The target is a DNA-binding transcriptional regulator of the ArsR family, from Pseudomonadota.

Target sequence: MQRNWDCIRAILLAIEGLGNTQSHLEASAVDGYDSETVSYHIRMLIEAGLVEGKCIQGISGPVICHASRLTWEGHEFLDKIRSNSVWNKVKGIAREKGLSMSFDVIKMAAVHVISSLLG

Starting binder: SEEAMDEIITAFQLIVSIVPFKSIAEFELYHRLMRQALRKARASRQRRQIRAAMRDLKRKFRAWLAQ

Computed backbone of the complex, before any changes:
Amino acid sequence: MQRNWDCIRAILLAIEGLGNTQSHLEASAVDGYDSETVSYHIRMLIEAGLVEGKCIQGISGPVICHASRLTWEGHEFLDKIRSNSVWNKVKGIAREKGLSMSFDVIKMAAVHVISSLLG
Amino acid sequence: SEEAMDEIITAFQLIVSIVPFKSIAEFELYHRLMRQALRKARASRQRRQIRAAMRDLKRKFRAWLAQ
Repeated sequence: MQRNWDCIRAILLAIEGLGNTQSHLEASAVDGYDSETVSYHIRMLIEAGLVEGKCIQGISGPVICHASRLTWEGHEFLDKIRSNSVWNKVKGIAREKGLSMSFDVIKMAAVHVISSLLG
Repeated sequence: SEEAMDEIITAFQLIVSIVPFKSIAEFELYHRLMRQALRKARASRQRRQIRAAMRDLKRKFRAWLAQ
């Protein structure tokens, strides 16, 4: 399953939007994405240190994940992609070049934005 | 413009948030661009933000080298 960066952004926003700290984000609660897709991305975000949560690996079933909060790093990352101007430019460059989004593509596109604006 | 520099700073912060590096050349590229931006930035806030991004970049690069 490939990384879906719009799904990642949606998950981070949903976790940030949780009320009092006793709530958890269930994988089924992210509109537009099925629970297996959301669980895959929650697990990846936990491994990346951006999200705290729990994943349960069934012997013969899928991995089921829920998220409890953003880490400090998770808040900082979300703040950087929250800006529609920069994030839209990054996505536009990736689409123009026919590239799937990845950390490497995001970094390349960000360099392109900087270089264009510096002149 | 001040808006363009704020976008540059946001893009630097995005790059730093998703390092690790793949090469020394990658670090040198980011560092060079940050120095270019620092020379052009006029507002004290913007200069502080660029310097903070540079410190974070260097810290992550040193950690990557120590692996």

Every structure and outcome here is a computational prediction, and none has been measured in a laboratory.

The first trial is A4D/P20E/R42K, and predicted binding stays about the same. The binder's Asp4 rests against the target's Leu117, which alanine only grazed. Replacing the binder's loop residue Pro20 loses a backbone hydrogen bond to the target's Lys107, while position 42 has no stable partner either way. Gains and losses may cancel, and the starting design remains the running best.

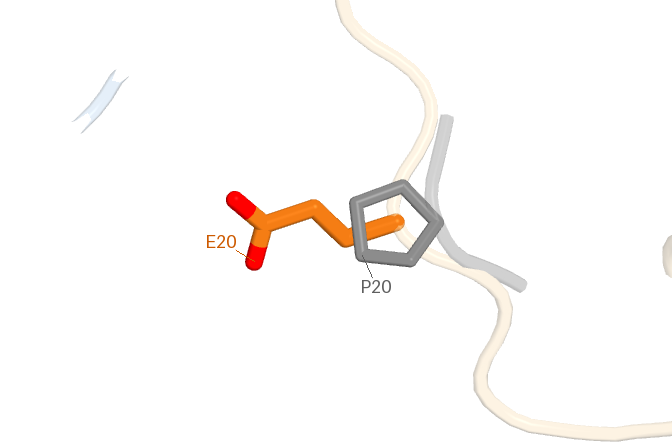
P20E is shown with the old side chain in gray and the new in orange; target residues, blue in these close-ups, are too distant to appear. Each close-up shows one of several predicted models, with close polar atoms joined by dashes; the discussion ignores those that don't recur across predictions.

E7D/P20Q leaves the design a stronger predicted binder and becomes the running best. In the binder's first helix, Asp7 preserves glutamate's hydrogen bond to the target's Ser85, packing with Val86 and salt bridge to Lys89. The binder's Gln20 gives up the backbone hydrogen bond and lightly brushes the target's Glu47, Ala48 and Lys107. These contacts do not explain the gain.

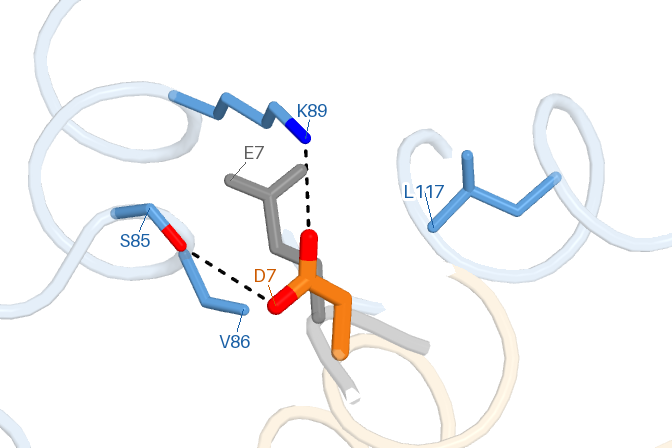
E7D is shown with the target's Ser85, Val86, Lys89 and Leu117.

With A11E/S17H/L29E, the binder is likely far poorer than the running best, and no reliable complex emerges. Its Ala11, Ser17 and Leu29 lay against the target's Ile114, Phe77 and Val111, respectively. Burying carboxylates against nonpolar side chains costs them their water, a plausible cause, though no single substitution can be blamed.

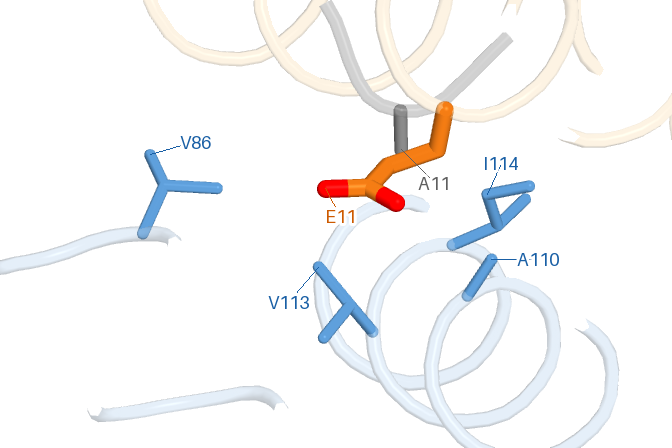
A11E is shown with the target's Val86, Ala110, Val113 and Ile114.

For A4Q/A11E, predicted binding deteriorates sharply, again without a dependable placement. The binder's Ala4 only skimmed the target's Leu117, and aspartate was tolerated there earlier. Suspicion therefore falls on A11E, shared with the previous trial, which puts a long, charged side chain where a methyl group met the target's Ile114.

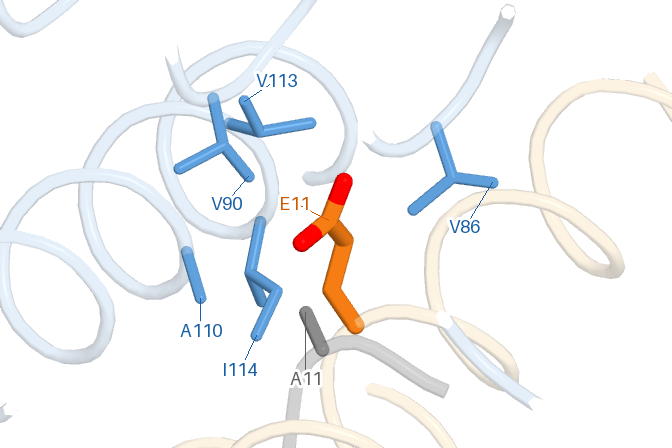
A11E is shown among the target's Val86, Val90, Ala110, Val113 and Ile114.

Q13R/L14F/E26M leaves a much weaker predicted binder, whose position is uncertain. The binder's Gln13 hydrogen-bonded to the target's Lys80, its Leu14 fitted against the target's Phe77 and Ile106, and its Glu26 paired with the target's Lys107. Arginine could repel Lys80, phenylalanine could crowd the leucine's site, and methionine cannot form a salt bridge.

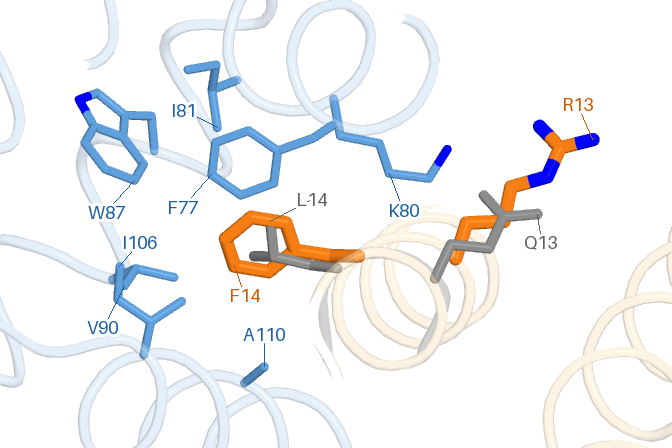
L14F and Q13R are shown with target residues including Phe77, Lys80, Ile81 and Ile106.

L14K/L33F/A37L likely makes a far poorer binder, with no convincing bound arrangement. Lysine brings charge to the nonpolar site on the target's Phe77 and Ile106. In the binder's second helix, Leu33 touched the target's Val111 and Ile114, and Ala37 just reached its Leu118. Larger side chains there may hold the helices apart.

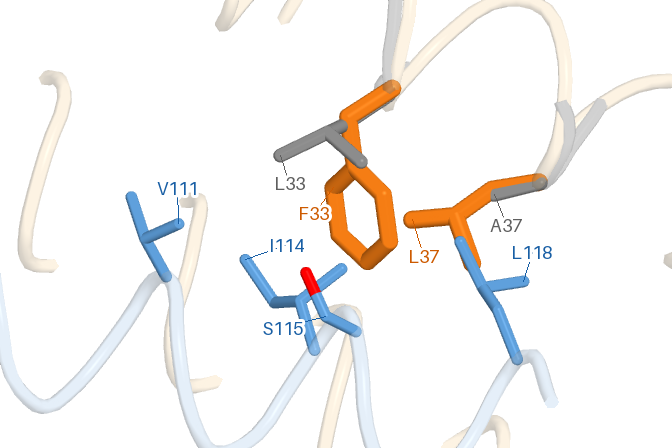
L33F and A37L, overlaid on the earlier design's pose, are shown with the target's Val111, Ile114, Ser115 and Leu118.

With E26K/L29F, predicted binding improves, giving a new running best. The binder's Phe29 covers the target's Val111 as leucine did, perhaps benefiting from its broader nonpolar face. The binder's Lys26 has no lasting partner, so the salt bridge to the target's Lys107 proves dispensable in this combination. Elsewhere, the binder's Ala11 and Leu14 gain packing with the target's Ala110 and Lys80, and its Lys60 pairs with the target's Glu73.

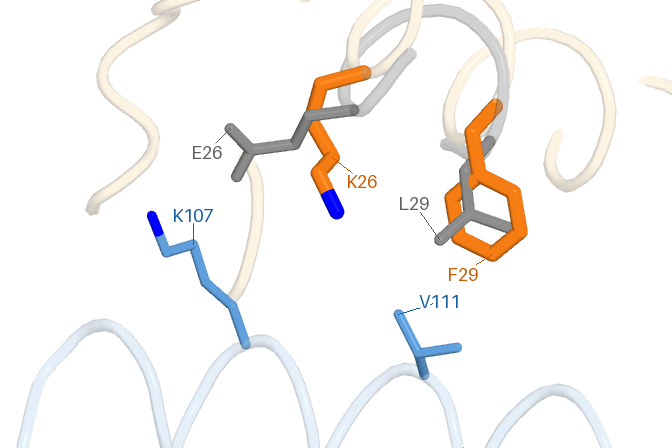
L29F and E26K are shown with the target's Lys107 and Val111.

Q20N/F29Y leaves the design a weaker predicted binder and is set aside. The binder's shorter Asn20 no longer brushes the target's Glu47 and Ala48, and its Thr10 loses contact with the target's Lys80. Its Tyr29 still meets the target's Val111, but the added hydroxyl may suit that nonpolar surface less well.

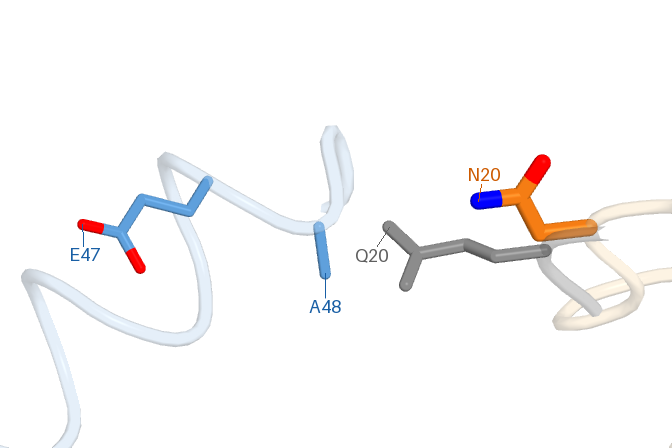
Q20N is shown with the target's Glu47 and Ala48.

A4D/D7E is likely a poorer binder than the running best. The binder's Asp4 again lies against the target's Leu117, and its Glu7 retains the contacts with the target's Ser85, Val86 and Lys89. The salt bridge from the binder's Lys60 to the target's Glu73 disappears, but the local contacts offer no clear explanation.

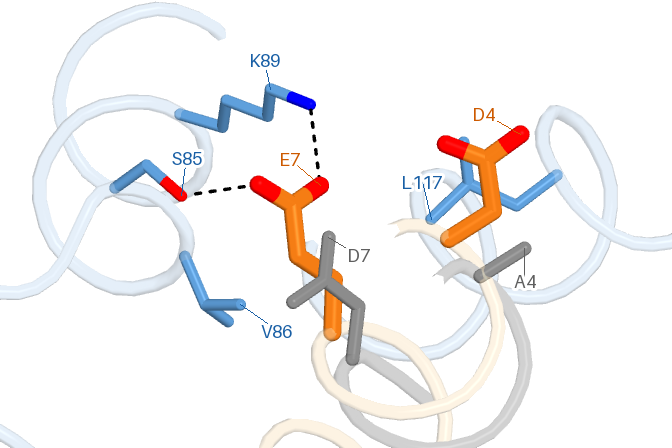
D7E and A4D are shown with the target's Ser85, Val86, Lys89 and Leu117.

For Y30V/K40L, predicted binding falls steeply. The binder's Tyr30 lightly touched the target's Lys107 and Val111, whereas valine holds no contact. Its Lys40 donated a hydrogen bond to the backbone of the target's Leu118, which leucine's side chain cannot do and replaces with only a glancing touch. Both losses may loosen the second helix's hold.

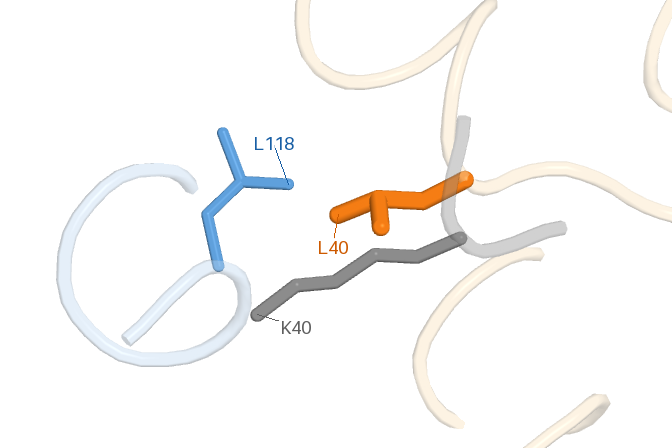
K40L is shown with the target's Leu118.

L14E/Y30R leaves a far weaker predicted binder that cannot be placed reliably. The binder's Leu14 sat against the target's Phe77 and Lys80. Glutamate might seem a partner for that lysine, but it also removes nonpolar surface from beside the phenylalanine ring. Arginine at binder position 30 could meanwhile repel the target's Lys107.

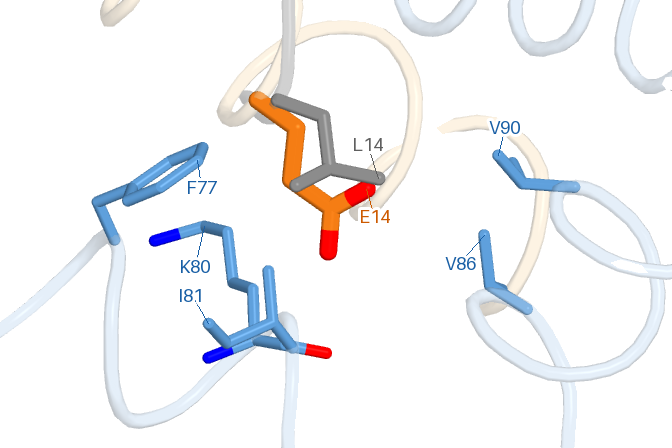
L14E, overlaid on the earlier design's pose, is shown with target residues including Phe77, Lys80 and Ile81.

A4I/D7E/I8M likely makes a better binder and takes over as the running best. The binder's Ile4 packs against the target's Leu117, its flexible Met8 keeps isoleucine's contacts with the target's Ile114, Leu117 and Leu118, and its Glu7 maintains the same polar interactions. The binder's Gln36 and Lys40 also gain packing with the target's Leu118. Since D7E earlier accompanied a decline, fuller coverage of these target leucines is the more plausible source of the gain.

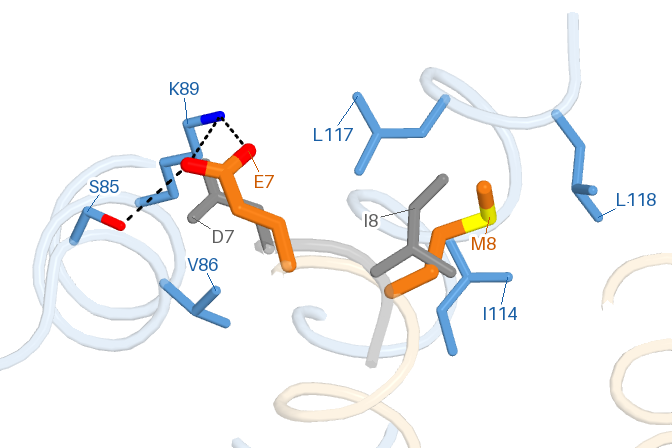
D7E and I8M are shown with the target's Ser85, Val86, Lys89, Ile114, Leu117 and Leu118.

With I4M/K60N, predicted binding deteriorates greatly and the placement becomes uncertain. The binder's Ile4 lay on the target's Leu117, while Lys60, in its third helix, only grazed the target's Ala48 and Glu73. Asparagine removes a positive charge near that glutamate, but such modest contacts hardly account for so large a drop.

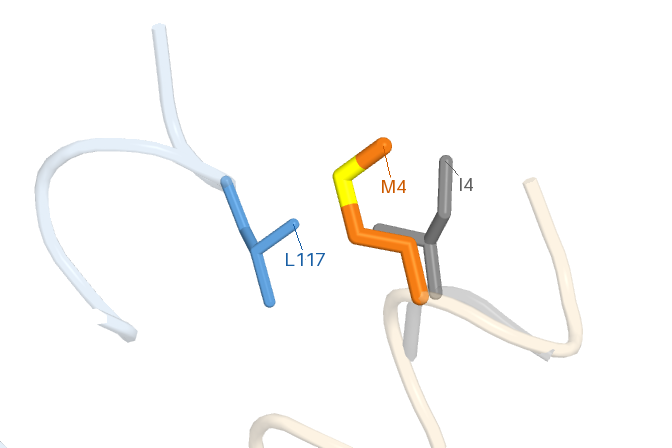
I4M, overlaid on the earlier design's pose, is shown with the target's Leu117.

T10A/S17F/I18Y leaves a much weaker predicted binder, with no trustworthy complex. The binder's Thr10 touched the target's Lys80 and Val86, and its Ser17 touched the target's Phe77. Its Ile18 nestled among the target's Phe77, Phe103, Ile106 and Lys107. Neighboring aromatic rings may overfill this space, while alanine offers less packing than threonine.

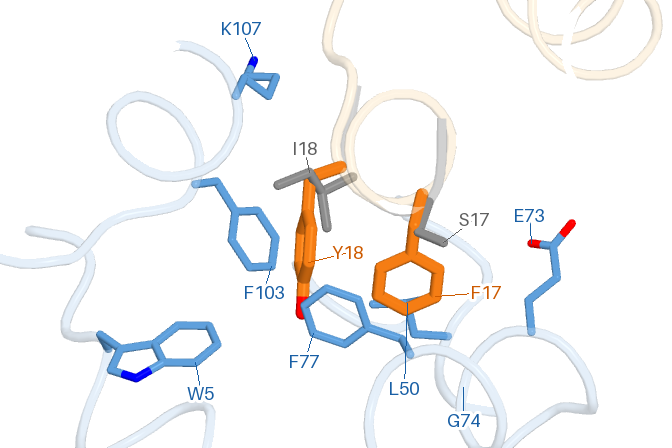
I18Y and S17F, overlaid on the earlier design's pose, are shown with target residues including Leu50, Phe77, Phe103 and Lys107.

F12V/L33E is likely far poorer than the running best, and its binding mode is unresolved. The binder's Phe12 and Leu33 covered the target's Ile114 and Val111, respectively. Valine shortens the reach of one, and glutamate puts charge in place of the other, so both plausibly weaken the same hydrophobic patch.

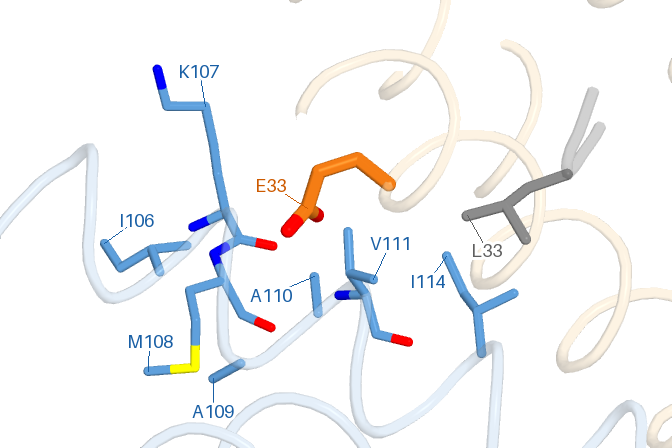
L33E, overlaid on the earlier design's pose, is shown with target residues including Ala110, Val111 and Ile114.

For F29L/K60L, predicted binding drops sharply and the binder shifts on the target. Neither leucine holds a stable contact, whereas the binder's Phe29 had covered the target's Val111 and its Lys60 had grazed the target's Ala48 and Glu73. The binder's Glu7, Ser17 and Arg59 lose their respective interactions with the target's Ser85, Phe77 and Glu73. Leu29 served in earlier designs, so losing Lys60 may matter, although this trial cannot separate the two.

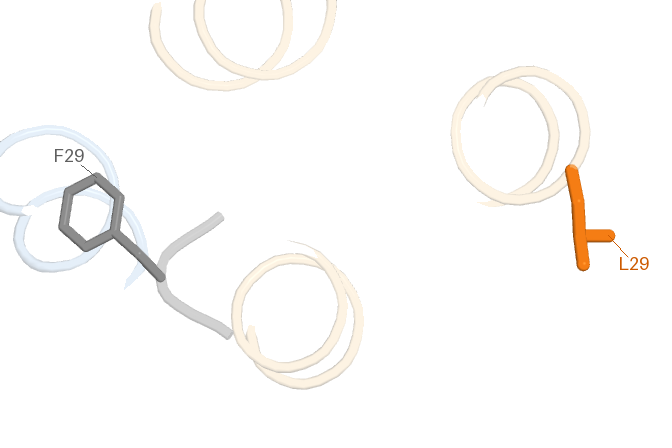
F29L is shown with the old binder overlaid on the new pose and no target residue near enough to draw.

L14A/I18M leaves a far weaker predicted binder, lacking a well-defined position. The binder's Leu14 and Ile18 both pressed on the target's Phe77. Alanine probably leaves a gap, and unbranched methionine may not reproduce isoleucine's fit against the target's Phe103 and Ile106.

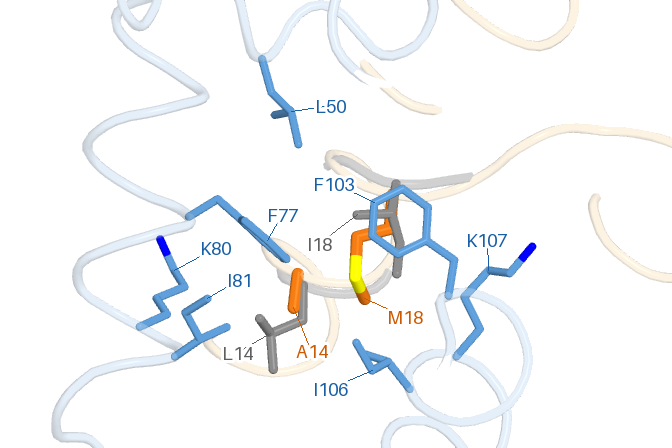
I18M and L14A, overlaid on the earlier design's pose, are shown with target residues including Phe77, Lys80, Phe103 and Ile106.

T10Q/Y30E likely makes a much poorer binder, again with no reliable placement. Glutamine may fit poorly where the binder's compact Thr10 met the target's Lys80 and Val86. Glutamate replaces the ring of the binder's Tyr30 with a charge, an unpromising neighbor for the target's Val111.

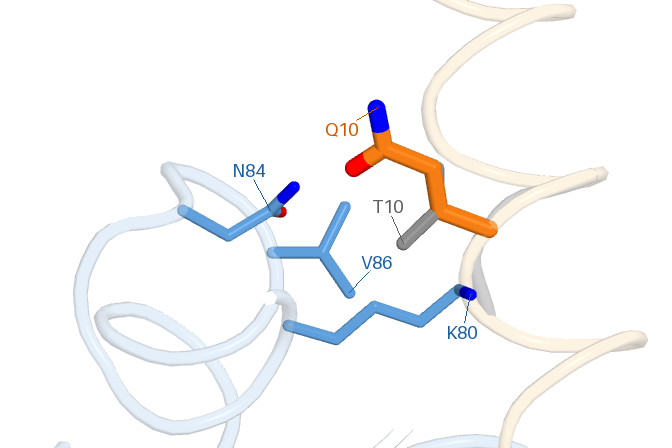
T10Q, overlaid on the earlier design's pose, is shown with the target's Lys80, Asn84 and Val86.

The best design overall comes from the A4I/D7E/I8M trial and is predicted to bind far better than the start, with a confidently modelled interface. It carries A4I/I8M/P20Q/E26K/L29F, position 7 having returned to glutamate.

Final binder: SEEIMDEMITAFQLIVSIVQFKSIAKFEFYHRLMRQALRKARASRQRRQIRAAMRDLKRKFRAWLAQ

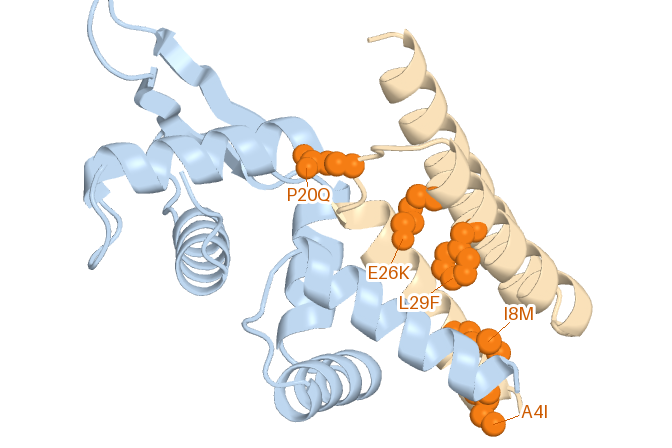
The final complex is shown with the target in pale blue, the binder in pale orange and side chains that differ from the start as orange spheres.

The predictions favor a closely fitted, largely nonpolar face, though every trial combines substitutions, so single-position preferences remain inferences. On the binder's first helix, they favor Leu14 and Ile18 around the target's Phe77, small residues at 10, 11 and 17, and hydrophobic side chains at 4, 8 and 12 over the target's Ile114, Leu117 and Leu118. On the second helix, they favor Phe29, Tyr30 and Leu33 against the target's Val111.

Around this core, the favored binder has either acidic residue at 7 for the target's Ser85 and Lys89, Lys40 for the backbone of the target's Leu118, and Arg59 and Lys60 near the target's Glu73. The predictions argue against introducing charge at binder positions 11, 14, 29, 30 or 33, resizing Leu14, crowding 17 and 18 with aromatic rings, or replacing Lys40 or Lys60 with neutral side chains.